Mutational analysis of an antibody Fv modelled against UPF0248 protein J2P12_04295

The target was the archaeal UPF0248 protein J2P12_04295: MRSLLSRILHGPGTYADIEVVYRHRGVPNDELTIKVSTISRLGRGWFMLADRETQIPYHRVLTVKNSRSGEILWKKRQPDQN

The starting Fv, numbered sequentially along its heavy (H:) and light (L:) chains, with target residues left unprefixed below, was: VH: EVKLLESGPGLVQPSQTLSLTCTVSGFSLTSSTVSWVRQPPGKGLEWIAAIFFFGDTEYNSALKSRLSINRDTSKSQVFLKMNSLQTEDTAIYFCTRNGGDDDDIYWGPGTMVTVSS VL: DIQMTQSPPSLSASLGDKVTITCQASQDISPFFAWYQQKPGKAPRQLIRYASILNLGTPSRFSGSGSGRDFSFSISNVASEDIASYYCLQGYDELTFGAGTKLEIK

Modelled complex:
Amino acid sequence: MRSLLSRILHGPGTYADIEVVYRHRGVPNDELTIKVSTISRLGRGWFMLADRETQIPYHRVLTVKNSRSGEILWKKRQPDQN
Amino acid sequence: EVKLLESGPGLVQPSQTLSLTCTVSGFSLTSSTVSWVRQPPGKGLEWIAAIFFFGDTEYNSALKSRLSINRDTSKSQVFLKMNSLQTEDTAIYFCTRNGGDDDDIYWGPGTMVTVSS
Amino acid sequence: DIQMTQSPPSLSASLGDKVTITCQASQDISPFFAWYQQKPGKAPRQLIRYASILNLGTPSRFSGSGSGRDFSFSISNVASEDIASYYCLQGYDELTFGAGTKLEIK
């Protein structure tokens, strides 16, 4: 996940349209969406929100998408049913 | 309006350290990633280094041991240093802005650096 | 260590032609891929990001496609202002440009 966000932030295009959806219990659908441009730090196991205090563990990320095109750049794999 | 302008020494000798400055305007360094790209005369483009809007850095792995990228956000300047220059480091050096909240990628006009005895 | 193989190294076209340039990566890099134009004596300009999304101000006669390892760039109705070198770029690992394609007009 850190590598993916790093690719987006210095990669082959603008990141103005790139959004991260992450798990957040207690809100509608238990999900929150942010723009990658609001990330204030990439840590080893977490990213920091714009408040420069709230850390979100990478394992809570569900989707990384382009909001303009609707393209999914990354989606958390659902566990296989066995 | 977004602008980037490179400045550097022009001519340097082998084994010396290159110091380049990218001066930016129309945006904050704390909201955009700035990268350095070089182009040897008559050749293609080579990415060198980046400094993210939050201050972290990335380097071309082949050059990393000789490179340092830093910034002064209050002066709107990004600095590139390259140690142990060789003649193969002769190139036009560009700084470029990537992303933020707009759709555009901006480039400076480049500065020529010649490494020669 | 991602290698980009860009083909062809040069093209000669007539006005109004359709031309196609390709890049192959040594591994799956989708969608971290872009196309650049560099006119003689100018800084490069990104035309297409994320393999297929036209940047602001890119004429609609330019297009990009591909995924995985294989990417294509096309210019329909080639015009004299398209005389340039074209570079692919991967951004999956480090940033690596292709070797470039020089487009000339007959």

All structures and effects on binding were computed predictions rather than measurements.

In the first round, H:F53M/H:D103S/L:G91E greatly weakened the predicted association relative to the starting design. H:F53 had packed against L9, Y15, S37 and I39, H:D103 had formed a salt bridge with R68, and L:G91 had grazed R7 and P12. The variant could not be placed reliably on the target, leaving the cause unresolved.

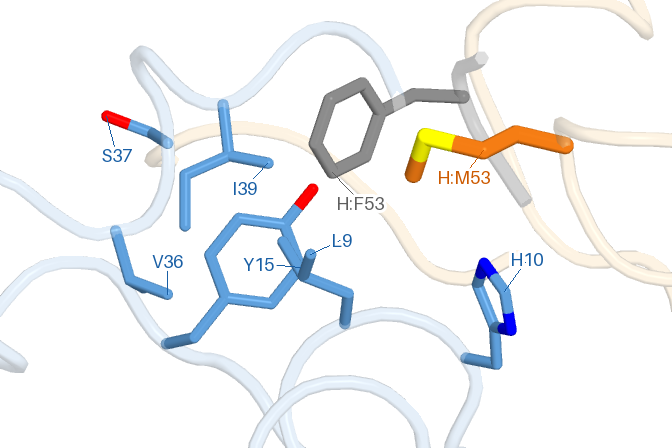
H:F53M beside target L9, Y15, S37 and I39, with the old side chain gray, the new one orange and target residues blue. Dashes in these pictures mark polar contacts in a single prediction; the discussion ignores those that don't recur across predictions.

Versus the starting design, H:S31F/H:D101G/L:Y50G was predicted to bind about equally well. H:F31 lost the backbone hydrogen bond to Y15, L:G50 gave up packing on I18, and position H:101 stayed peripheral. New contacts elsewhere, including a salt bridge from H:E58 to R2, may have compensated. The mutations were not kept.

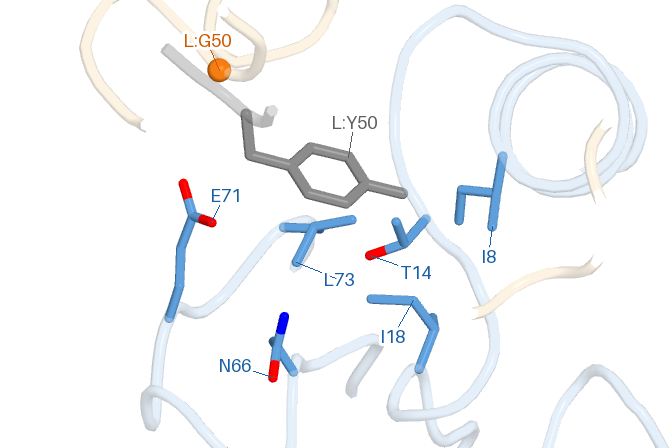
L:Y50G near target T14, I18 and L73.

The computed outcome of H:F52I/H:E58F/L:L95Q was a large gain in binding, making this variant the incumbent. In CDR-H2, H:I52 preserved packing on L9 and H10, while H:F58 lay against S6 as well as H10. In CDR-L3, L:Q95 kept the contact with G11 and hydrogen-bonded to the H10 backbone, which leucine's side chain cannot do. An aromatic neighbour and a polar partner plausibly suited H10, although no mutation was tested alone.

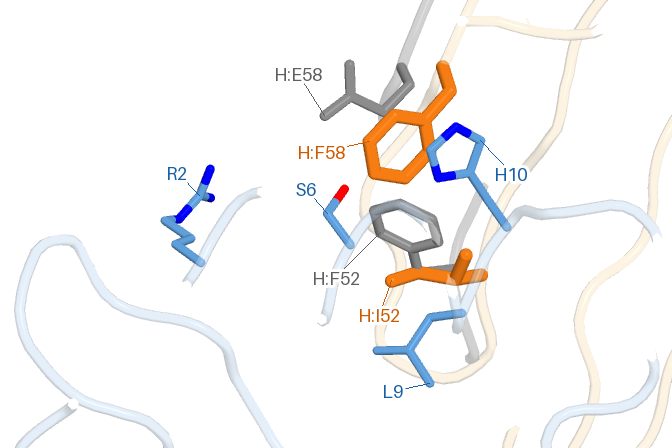
H:F52I/H:E58F beside target S6, L9 and H10.

Relative to the incumbent, L:F32S sharply weakened the modelled association. This CDR-L1 phenylalanine had covered L4, R7, I8 and L73, whereas serine only brushed P12. The largely hydrophobic patch apparently needed a bulky nonpolar partner.

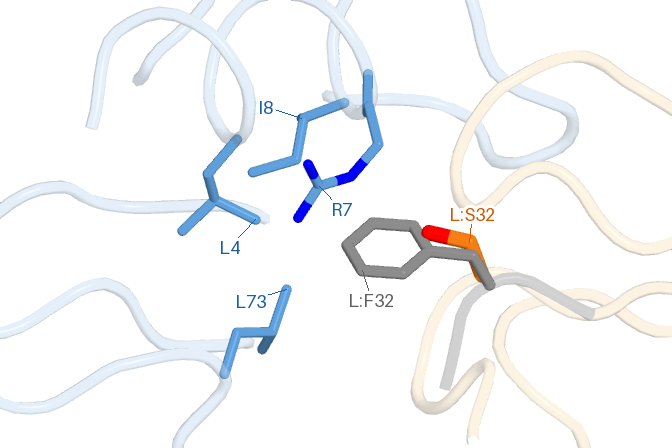
L:F32S beside target L4, R7, I8 and L73.

H:F54R/L:F32L/L:Y92D was predicted to bind much worse than the incumbent. H:F54 had spanned L9 and I39 through L42, but arginine retained only S40 and approached the like charge of target R52. L:L32 held R7 and I8 but no longer reached L4 or L73. L:D92 gained a salt bridge with R7, which seemingly could not offset the lost aromatic packing and probable repulsion.

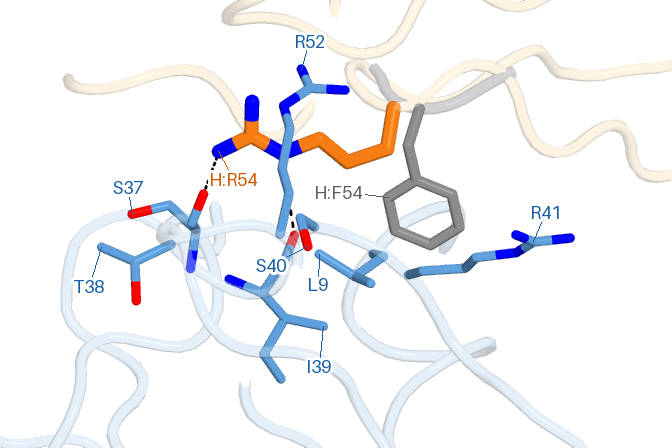
H:F54R near target L9, S40, R41 and R52.

The modelled outcome of H:D101R was no real change in binding, and the incumbent stood. Both side chains merely skimmed A16, suggesting that charge mattered little at this edge of CDR-H3.

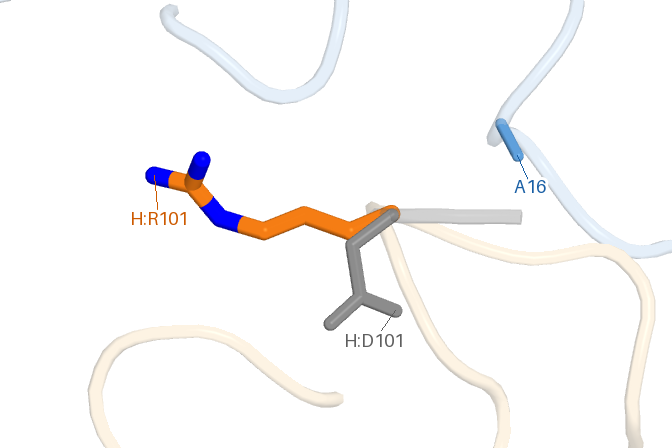
H:D101R near target A16.

Relative to the incumbent, L:L89Y weakened the predicted association. Tyrosine packed on P12 as leucine had, but L:R49 and L:Y50 lost their packing and hydrogen bond, respectively, with T14. The larger ring may have displaced the target loop carrying P12 and T14.

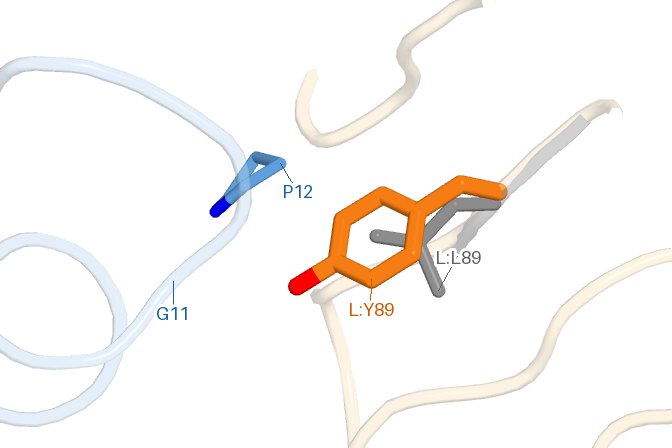
L:L89Y beside target G11 and P12.

Versus the incumbent, H:T33F/H:I52L/L:Y92I was expected to bind worse. In CDR-H1, H:F33 packed on H10 and Y15 but forfeited threonine's hydrogen bond to the L9 backbone. H:L52 also lost L9, while L:I92 preserved the contacts with R7. A looser hold on L9 was a plausible cause.

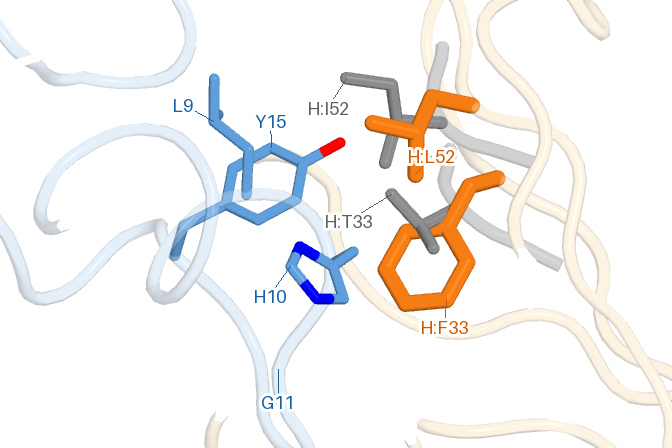
H:T33F/H:I52L beside target L9, H10 and Y15.

The computed outcome of H:F53G was essentially unchanged binding, and it was not adopted. Glycine abandoned all the packing on L9, Y15, S37 and I39, so the contact pattern did not explain this tolerance. The ring appeared dispensable, making its loss an unlikely explanation for the first round.

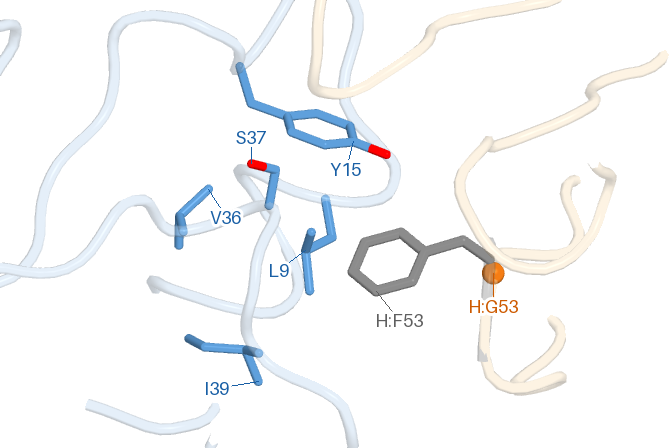
H:F53G near target L9, Y15, S37 and I39.

H:D102W/L:R49K/L:L89M weakened the modelled association relative to the incumbent. H:W102 surrendered a salt bridge with R68 and only grazed T14 and A16. In the framework, L:K49 hydrogen-bonded to T14 but lost arginine's salt bridge with D17, while L:M89 still packed on P12. The missing charge pairs may have accounted for the decline.

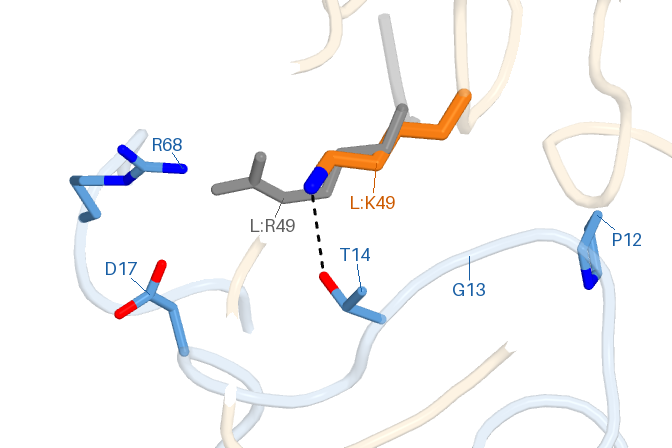
L:R49K beside target G13, T14, D17 and R68.

Versus the incumbent, H:I52F/H:F53P/L:Q95L was predicted to bind far worse. H:F52 contacted H10 without L9, H:P53 scarcely reached Y15, and L:L95 lost the hydrogen bond to the H10 backbone. The two reversions supported the value of H:I52 or L:Q95, although proline might also have distorted CDR-H2.

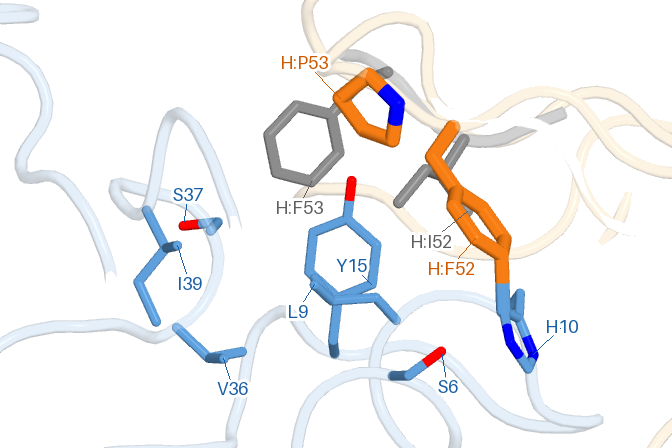
H:I52F/H:F53P near target L9, H10 and Y15.

The predicted outcome of L:G91L was a large loss of binding. Glycine had sat lightly against R7 and P12, and with leucine no dependable complex emerged. This CDR-L3 position probably lacked room for a side chain or required a backbone shape accessible to glycine, which could also explain the first round.

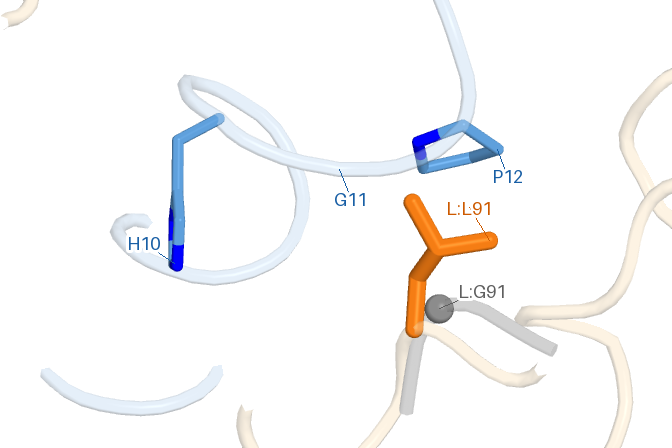
L:G91L near target H10, G11 and P12.

Relative to the incumbent, H:G100D/H:D103P/L:F33L strengthened the predicted association and was carried forward. H:D100 packed on Y15, which glycine had only skimmed, whereas H:P103 remained marginal and L:L33, like its predecessor, made no persistent contact. H:N98 gained a backbone hydrogen bond to Y15, and L:Y50 and L:Q95 gained packing on T14 and P12, respectively. Proline may have stiffened CDR-H3, but the individual contributions were not separated.

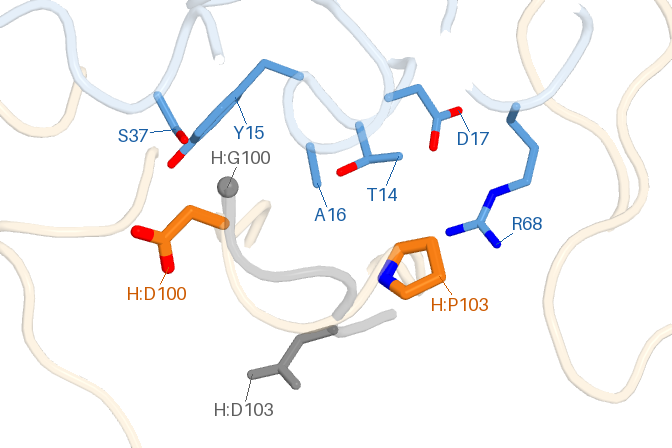
H:G100D/H:D103P near target T14, Y15, A16 and R68.

H:A50L/L:G91I/L:Y92W was expected to bind much worse than the new incumbent. It enlarged residues lying beside H10, P12 and R7, and gave no credible bound arrangement. Replacement of L:G91 could have sufficed, as glutamate and leucine there had accompanied the same result, so the other mutations could not be judged.

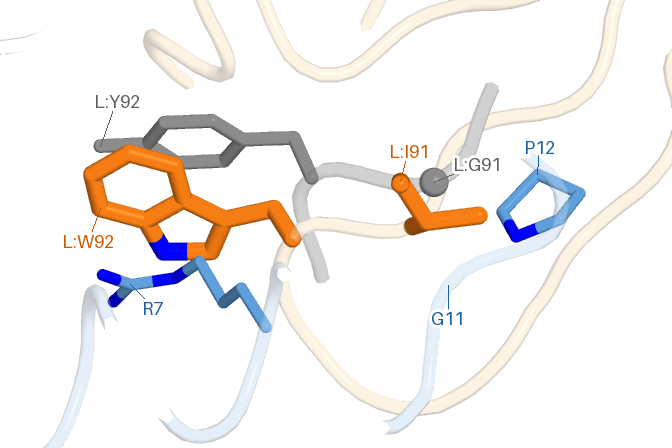
L:G91I/L:Y92W near target R7, G11 and P12.

The computed outcome of H:I105Q was a gain in binding, and it joined the incumbent. Isoleucine had grazed P12 and T14, glutamine grazed only P12, and H:N98 lost its contacts with T14 and Y15. These changes did not account for the improvement, which may have been indirect.

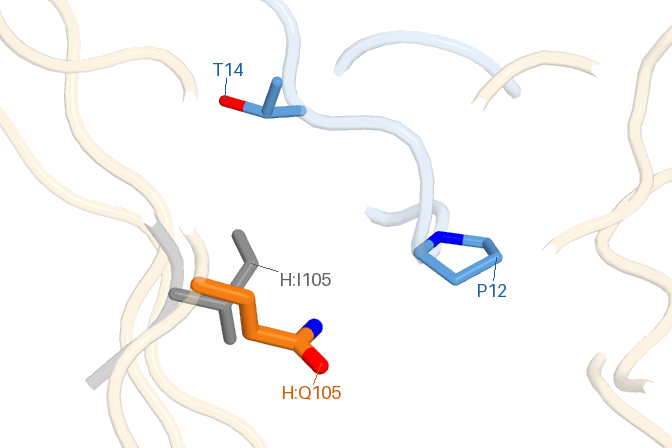
H:I105Q near target P12 and T14.

Relative to the incumbent, H:I52L/H:P103D/H:Q105A greatly weakened the modelled association. H:L52 still packed on L9 and H10, but H:D103 and H:A105 lost their predecessors' light contacts. Packing by H:F54 on I39, L:Y50 on T14 and L:Q95 on P12 disappeared, although H:D102 gained a salt bridge with R68. Altered loop shapes may have loosened the interface, but no single mutation could be blamed.

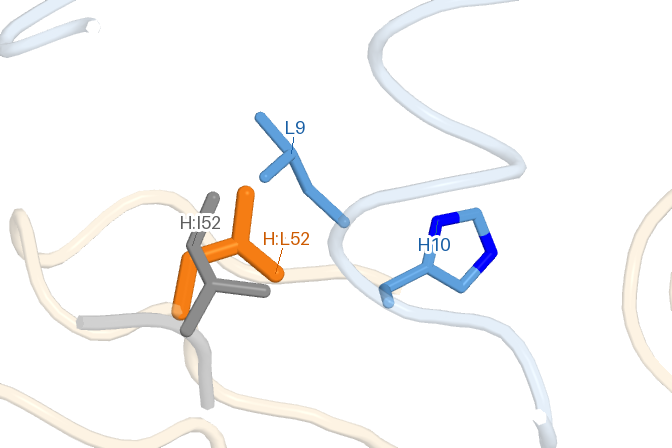
H:I52L beside target L9 and H10.

The best design overall, predicted to bind far better than the start, carried H:F52I/H:E58F/H:G100D/H:D103P/H:I105Q/L:F33L/L:L95Q: VH: EVKLLESGPGLVQPSQTLSLTCTVSGFSLTSSTVSWVRQPPGKGLEWIAAIIFFGDTFYNSALKSRLSINRDTSKSQVFLKMNSLQTEDTAIYFCTRNGDDDPDQYWGPGTMVTVSS VL: DIQMTQSPPSLSASLGDKVTITCQASQDISPFLAWYQQKPGKAPRQLIRYASILNLGTPSRFSGSGSGRDFSFSISNVASEDIASYYCLQGYDEQTFGAGTKLEIK

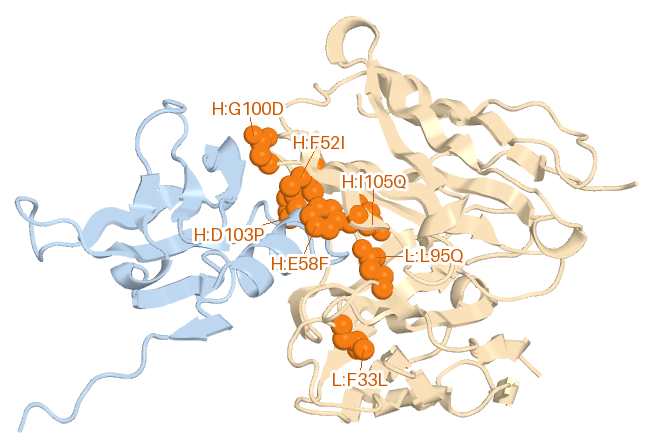
The final complex, with the target pale blue, the binder pale orange and side chains differing from the start as orange spheres.

The predictions favored a binder that combined hydrophobic packing around the target's N-terminal helix with hydrogen bonds to its backbone and the following loop. The clearest requirements were a large nonpolar side chain at L:32, best met by phenylalanine over L4, R7, I8 and L73, and glycine at L:91. Leucine was preferred to tyrosine at L:89, against P12. Evidence from combined mutations favored isoleucine at H:52 and phenylalanines at H:54 and H:58 around L9 and H10, threonine at H:33 and glutamine at L:95 as backbone partners, and arginine at L:49 opposite D17. In CDR-H3, the models preferred H:D100 with H:P103, and glutamine over isoleucine at H:105, while H:53 tolerated glycine and H:101 a charge reversal. The changes to avoid were shrinking L:F32, adding bulk at L:91 or an aromatic ring at L:89, and probably placing a positive charge at H:54, near target R52.